# Side-chain swaps in a nanobody against ribosome hibernation promoting factor

The target is ribosome hibernation promoting factor from Candidatus Marinimicrobia.

Target sequence: MFTGRHIPGPVDRINPITRTEATMRVEITARHLNVSDKMKQYVQDELNRLTKVFERIIDIHVIIEDAEAGQVKTELIVNVPGKTLTVEEKSRELTKAIDQVVGKMVRQLKKYKDKFKE

Starting nanobody, numbered sequentially along the chain: QVQLVESGGGLVQAGGSLRLSCTASGYTFSIYRMAWYRQAPGKERELVAAISNLGGTYYADSVKGRFTISRDNTKNTVSLQMDSLKPEDTAVYYCNANPRRGSDGDYLEFWGQGTQVTVSS

Co-folded model of the target and the binder:
């Protein structure tokens, strides 16, 4: 699955499931749940919207994991030149968790953009 | 406590090379971003290069093609290979790290003590 046999315990290095163009990398990591190709595309499209907020994003990593029966924990990690920004949410539905973390990250990126550009 | 330990600074002639290294110790959690900054006398500290936990890199325009940042995630070590050094690269170079924090909030950041790089003509 990931760097070969490293499944249990902390997961710090994960093979990408889906990659974007070379100018910005989006990596989706799924732990203990299956994410369909259609859902992966939805996630990728939502995360790509972040470039409209701040165009100099280095890369984006989202970690999706089954937290409890019916709950999905989503951590969104956005690396920018001067900082790493993260947000997380839990929801019974993955799409809702994604929408929530994207909304939170838009606010964080706008705050960062004001300091970085000026 | 968390410490960033830097090495590799020194005096070098223009056109020469140096390799800076920095290791984070005292950590029990992941580090997302590691970076090198520099500050020359009379100037503000500036970002030189950064590398993410995914290996994505950023370089300041003044060092692109001459400097290469790399990291070893298993040791939380970041290195900066500096080739084709110029006198204007003379500065104190600082290691910087952003550890992972859960939930919303500003990240903690940690700084090394700095290492002098002097490039003579």
């Amino acid at each position: 699955m990931f760097t070969g046999r490293h499944i249990p315990g902390p997961v710090d290095r994960i093979n990408p499931i889906t990659r974007t163009e070379a100018t910005m990398r989006v990596e989706i990591t799924a732990r203990h749940l299956n994410v369909s190709d259609k859902m992966k595309q939805y996630v990728q499209d939502e995360l790509n919207r972040l470039t409209k907020v701040f165009e100099r994003i280095i890369d984006i990593h989202v970690i999706i994991e089954d937290a409890e029966a019916g709950q999905v924990k989503t951590e969104l990690i956005v690396n920018v030149p001067g900082k790493t920004l993260t947000v997380e949410e839990k929801s019974r539905e993955l799409t809702k968790a994604i929408d929530q973390v994207v909304g939170k990250m838009v606010r964080q990126l706008k705050k960062y953009k004001d300091k970085f550009k000026e | 406590q968390v410490q960033l330990v830097e090495s590799g600074g020194g005096l070098v002639q223009a056109g020469g090379s140096l390799r800076l290294s920095c290791t984070a110790s005292g950590y029990t959690f992941s580090i997302y971003r590691m970076a090198w900054y520099r500050q020359a006398p009379g100037k503000e500290r500036e970002l030189v290069a950064a590398i993410s936990n995914l290996g994505g890199t950023y370089y300041a325009d003044s060092v692109k093609g001459r400097f290469t940042i790399s990291r070893d995630n298993t040791k939380n070590t970041v290195s900066l290979q500096m080739d084709s050094l110029k006198p204007e690269d003379t500065a104190v170079y600082y290691c910087n790290a952003n550890p992972r924090r859960g939930s919303d909030g500003d990240y903690l950041e940690f700084w090394g003590q700095g290492t002098q790089v002097t490039v003579s003509s």

All structures and effects are computed rather than measured, with each outcome resting on how a prediction model rates the interface.

## 1. Gly105 to Pro

Swapping the nanobody's Gly105 to Pro in CDR3 is predicted to be deleterious. The glycine makes no steady target contact, yet the mutant cannot be placed with confidence. Proline may restrict a backbone shape that the loop needs, and the starting design remains the current lead.

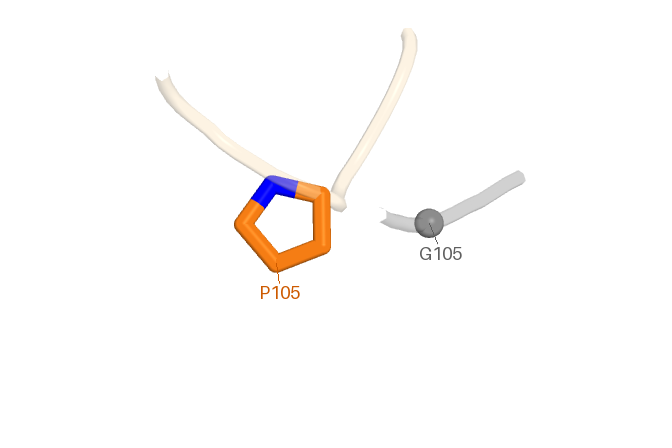
Gly105 to Pro, with the old side chain gray and the new one orange; target residues, blue in close-ups, are too distant to appear. Here and below, any dashes link polar atoms that lie close in one sampled model; some don't hold up in repeat predictions, and the text doesn't count them.

## 2. Asn53 to Arg and Leu54 to Arg

Together, Asn53 to Arg and Leu54 to Arg in CDR2 are expected to reduce affinity sharply. In the current lead, Asn53 hydrogen-bonds to target Asn79, while Leu54 rests against target Glu27, Asp59 and His61 and forms a backbone hydrogen bond with target Arg25. No reliable pose emerges for the mutant. Two long, charged side chains may fit poorly despite the nearby acids, but their effects cannot be separated.

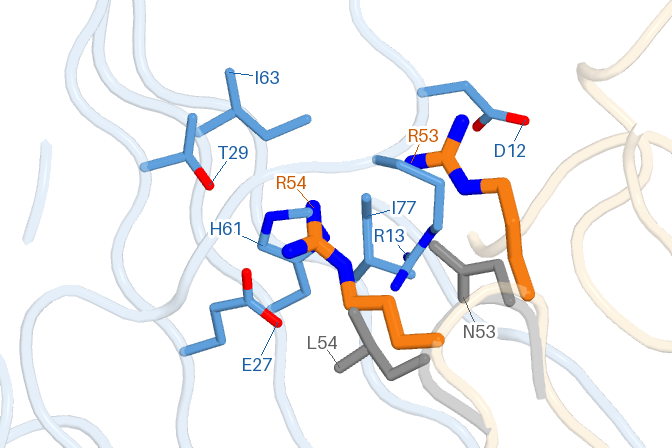
Asn53 to Arg and Leu54 to Arg, laid onto the earlier pose near target Glu27, His61 and Ile77.

## 3. Asn53 to Phe

The Asn53 to Phe mutant is inferior by the score. The hydrogen bond to target Asn79 disappears, the ring finds no lasting partner, and the nanobody shifts. This site appears to suit a small polar group better.

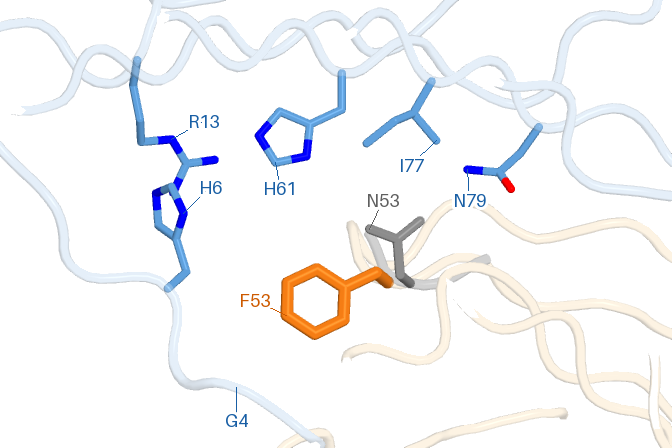
Asn53 to Phe beside target His61, Ile77 and Asn79.

## 4. Leu54 to Arg and Tyr107 to Ala

Combining Leu54 to Arg with Tyr107 to Ala is predicted to destabilize the complex greatly. The swaps remove the leucine lying against target Glu27, Asp59 and His61, and the CDR3 tyrosine that covers target Thr84 and Thr86 and hydrogen-bonds to the latter. The pose becomes uncertain. Both failed pairs so far contain Arg54, which makes it suspect without isolating it.

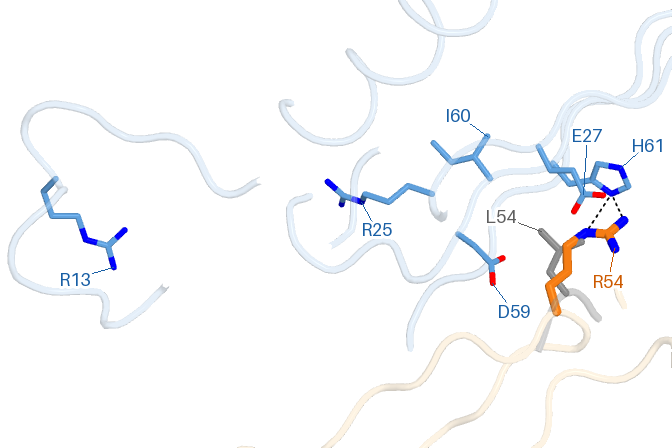
Leu54 to Arg among target Arg25, Glu27, Asp59 and His61.

## 5. Asn53 to Leu

Asn53 to Leu is expected to reduce affinity. Like phenylalanine, leucine gives up the bond to target Asn79, makes no steady contact and shifts the pose. Its size is close to asparagine's, so the missing amide is a likelier cause than bulk.

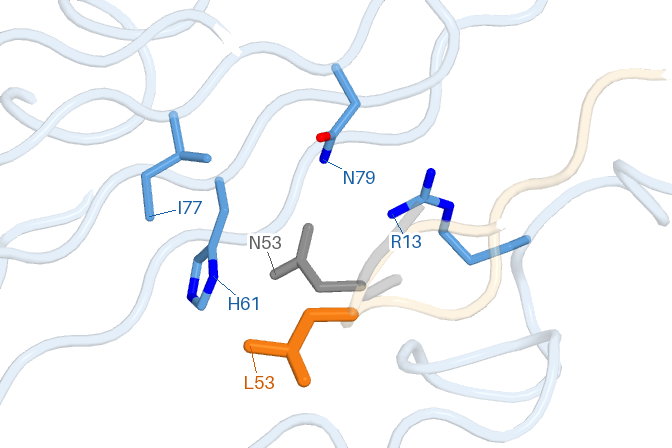
Asn53 to Leu near target His61, Ile77 and Asn79.

## 6. Asn53 to Phe and Arg100 to Leu

With Asn53 to Phe and Arg100 to Leu, the mutant is far inferior by the score. It has no dependable pose and lacks the groups that hydrogen-bond to target Asn79 and form CDR3's salt bridge with target Glu75. The drop exceeds that for Phe53 alone, suggesting that the salt bridge contributes.

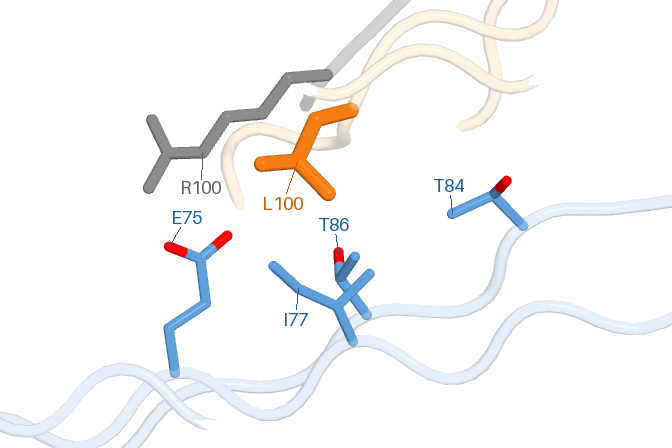
Arg100 to Leu, laid onto the earlier pose near target Glu75, Ile77, Thr84 and Thr86.

## 7. Arg33 to Leu

Arg33 to Leu in CDR1 is predicted to be beneficial, and this mutant becomes the current lead. Arginine hydrogen-bonds to the backbone of target Pro81 and lies against target Gly82 and Lys83. Leucine gives up that bond, keeps the other contacts and adds target Asn79.

As the pose shifts, the nanobody's Asn98 gains a hydrogen bond to the backbone of target Thr84, while its Asn53 loses the one to Asn79. A compact nonpolar side chain may sit better on this target loop, and it avoids placing a positive charge beside Lys83.

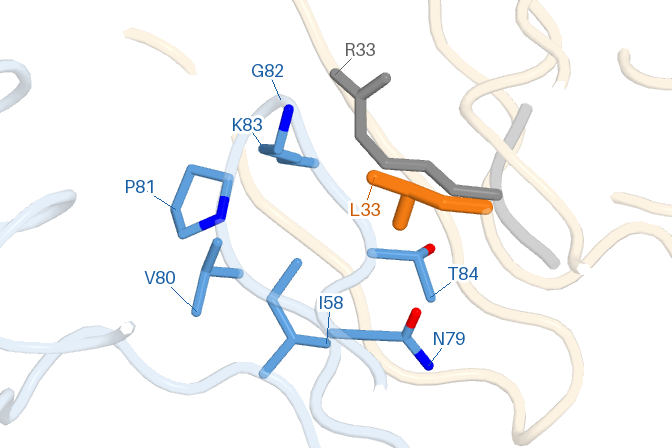
Arg33 to Leu against target Asn79, Pro81, Gly82 and Lys83.

## 8. Thr28 to Leu

Thr28 to Leu in CDR1 is predicted to be neutral and is not kept. Neither residue holds a steady target contact. The pose moves, bringing the nanobody's Tyr58 against target Phe116 and breaking the backbone bond from its Leu54 to target Arg25; these changes may offset each other.

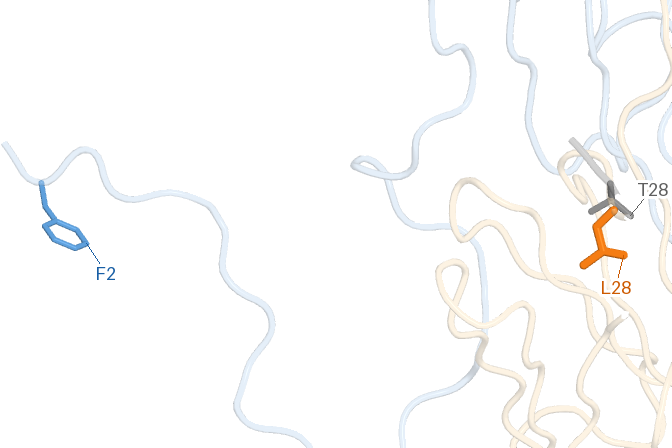
Thr28 to Leu near target Phe2.

## 9. Phe29 to Leu and Pro99 to Ser

Phe29 to Leu in CDR1 and Pro99 to Ser in CDR3 are jointly expected to enhance affinity, and both enter the current lead. Neither position touches the target consistently before or after, but the pose adjusts and the nanobody's Asn53 regains its bond to target Asn79. The benefit may come indirectly through loop shape, and neither swap can be credited alone.

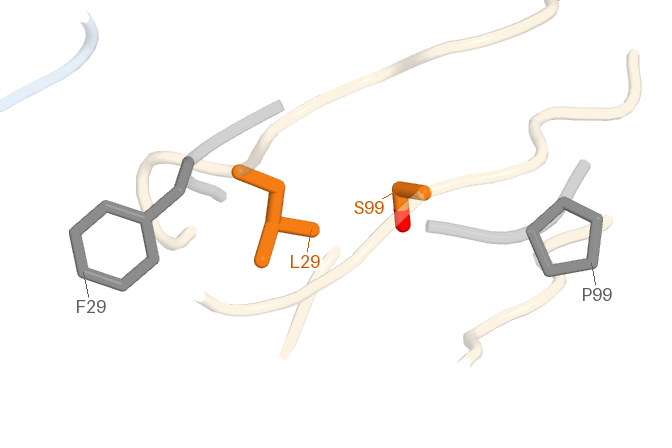
Phe29 to Leu and Pro99 to Ser, with the old binder laid onto the new pose and no target residue near enough to draw.

## 10. Tyr107 to Val

Tyr107 to Val is predicted to stabilize the complex and is carried forward. After the earlier shifts, the tyrosine lies against target Lys83, whereas valine contacts target Thr84. A short, branched side chain plausibly fits more closely against this strand.

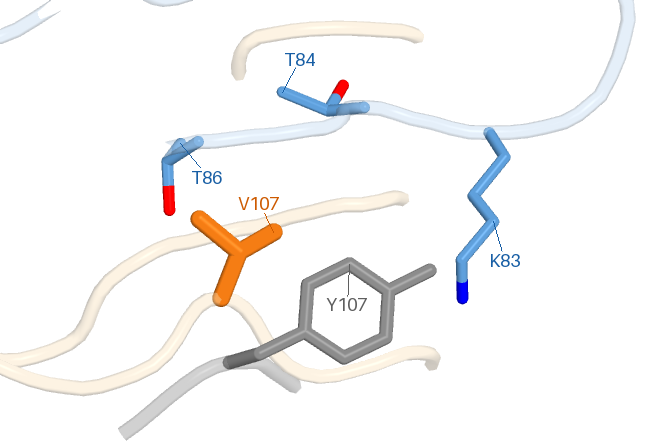
Tyr107 to Val beside target Lys83, Thr84 and Thr86.

## 11. Gly55 to Met

Gly55 to Met in CDR2 leaves predicted affinity about the same, so glycine stays. It only grazes target Arg25, and methionine establishes no lasting contact, so the added side chain seems to offer nothing.

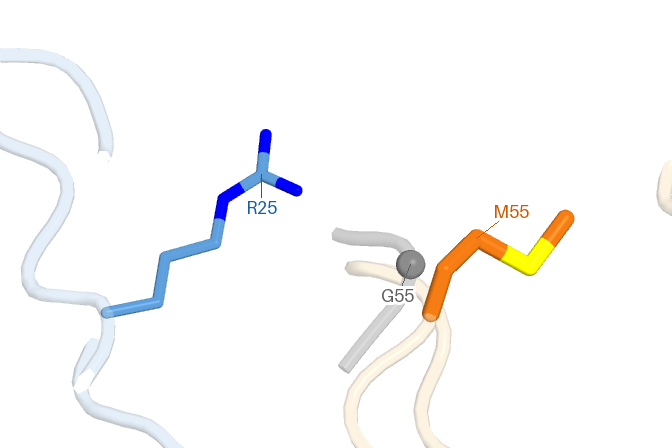
Gly55 to Met near target Arg25.

## 12. Thr57 to Lys

By the score, Thr57 to Lys in CDR2 is on a par with the current lead, and it is not adopted. Both residues merely brush target Ile58, consistent with a peripheral position that tolerates extra length and charge.

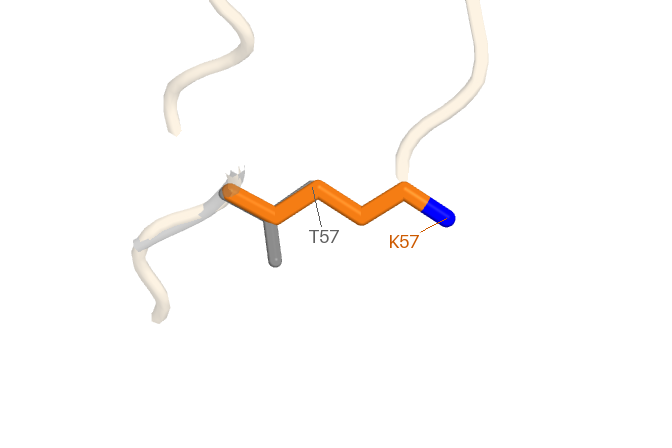
Thr57 to Lys, with the old binder laid onto the new pose and no target residue close enough to show.

## 13. Leu54 to Val

Leu54 to Val is predicted to be strongly deleterious. Valine retains the backbone bond to target Arg25 and the contacts with target Glu27 and Asp59, and the nanobody's Gly105 even gains a backbone bond to target Thr86. The contacts do not explain the loss, although leucine's particular length and shape may matter.

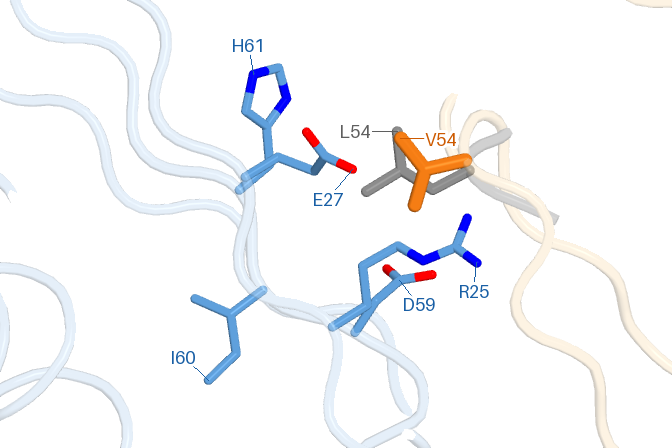
Leu54 to Val among target Arg25, Glu27, Asp59 and His61.

## 14. Leu33 to Asn

A large reduction in affinity is expected from Leu33 to Asn. Leucine nestles against target Asn79, Gly82 and Lys83, while the mutant yields no trustworthy pose. The two residues are similar in size, which points to a need for nonpolar surface here.

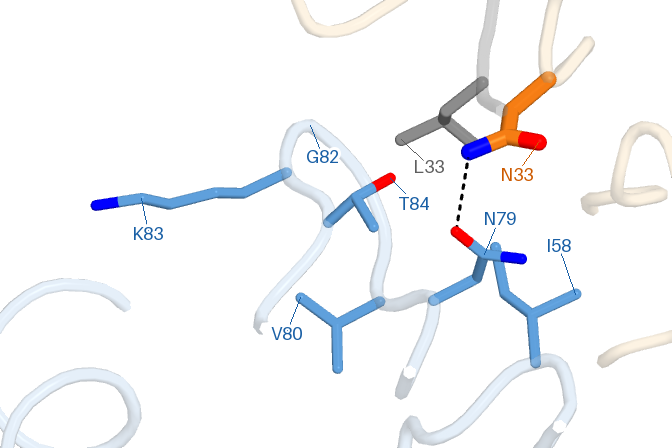
Leu33 to Asn near target Asn79, Gly82 and Lys83.

## 15. Leu33 to Phe

Leu33 to Phe is predicted to destabilize the complex substantially. The ring keeps target Asn79 and Gly82 and reaches target Ile58, but both it and the nanobody's Asn98 lose contact with target Lys83. Nonpolar character alone appears insufficient, and the ring may be too large.

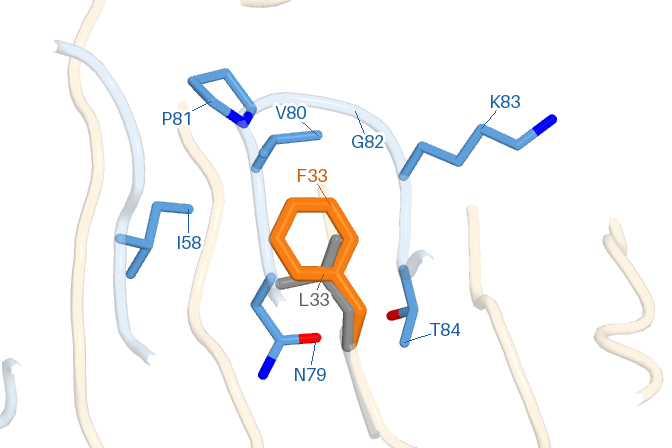
Leu33 to Phe among target Ile58, Asn79, Gly82 and Lys83.

## 16. Tyr32 to Phe

Tyr32 to Phe in CDR1 is markedly inferior by the score. Tyrosine rests on target Ile77 and Thr84, but phenylalanine holds neither. The pose shifts, and the nanobody's Asn98 and Val107 also lose their packing against Thr84, while its Tyr58 meets target Arg56. The hydroxyl may help position the ring, although no hydrogen bond is identified for it.

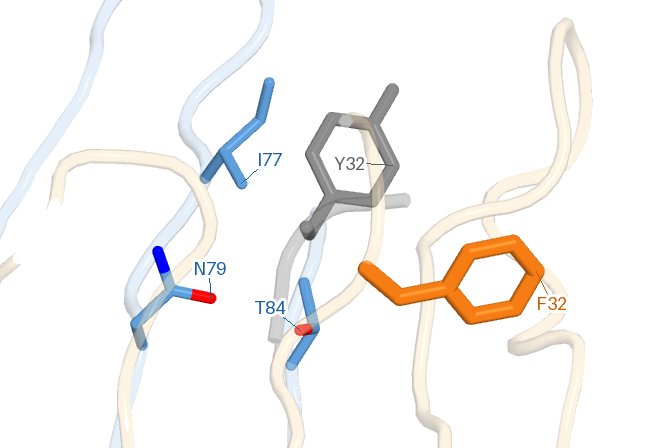
Tyr32 to Phe near target Ile77, Asn79 and Thr84.

## 17. Tyr32 to Asp

Tyr32 to Asp is expected to reduce affinity, though less than phenylalanine does, and tyrosine is retained. Aspartate keeps target Thr84 but loses target Ile77, which the nanobody's Arg100 now contacts. That partial compensation may explain the smaller penalty.

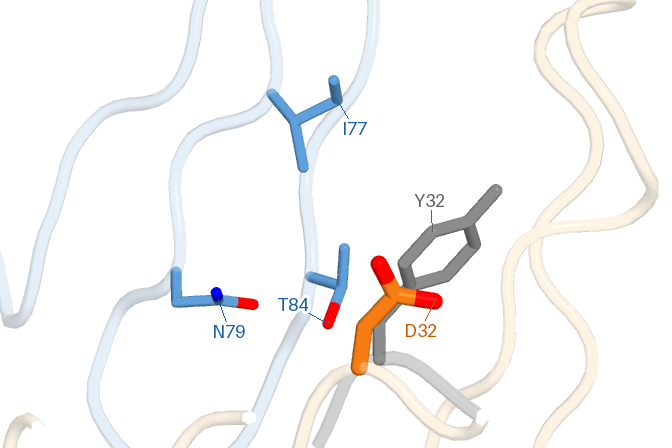
Tyr32 to Asp near target Ile77, Asn79 and Thr84.

## Final design and target preferences

The best design is the mutant from trial 10, carrying Phe29 to Leu, Arg33 to Leu, Pro99 to Ser and Tyr107 to Val. It is far superior to the start by the score, and its interface is predicted with confidence.

Final sequence: QVQLVESGGGLVQAGGSLRLSCTASGYTLSIYLMAWYRQAPGKERELVAAISNLGGTYYADSVKGRFTISRDNTKNTVSLQMDSLKPEDTAVYYCNANSRRGSDGDVLEFWGQGTQVTVSS

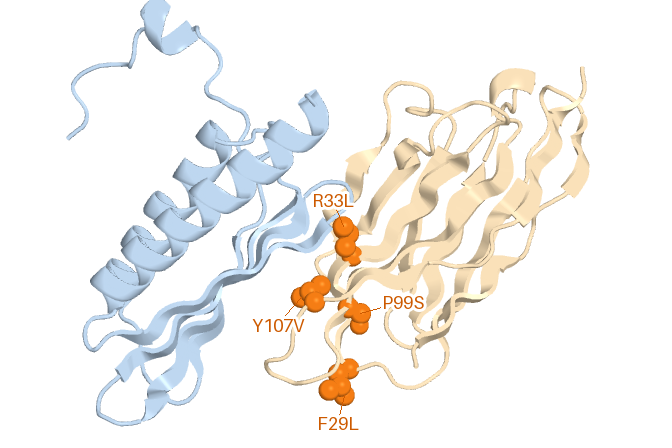
The final complex, with the target pale blue, the nanobody pale orange and the side chains that differ from the start as orange spheres.

The predictions favor a nanobody that covers the target's strands and the Pro81–Gly82 loop with closely sized side chains. They favor leucine at nanobody position 33, against target Asn79, Gly82 and Lys83, and at 54, against target Glu27 and Asp59. Tyrosine is preferred at 32, spanning target Ile77 and Thr84, and valine outperforms tyrosine at 107, also against Thr84.

Among the polar contacts, they support the nanobody's Asn53 bonding to target Asn79 and, less directly, its Arg100 pairing with target Glu75. Other modelled contacts go untested by swaps: nanobody Ser52 bonds to target Asp59, Asn98 bonds to the target Thr84 backbone, and Leu47 and Tyr58 rest on target Pro81.

In the nanobody, the predictions argue against arginine, asparagine or phenylalanine at 33, phenylalanine or aspartate at 32, hydrophobic replacements at 53, proline at 105, and valine or possibly arginine at 54. The swaps tried at the peripheral positions 28, 55 and 57 offer no predicted gain.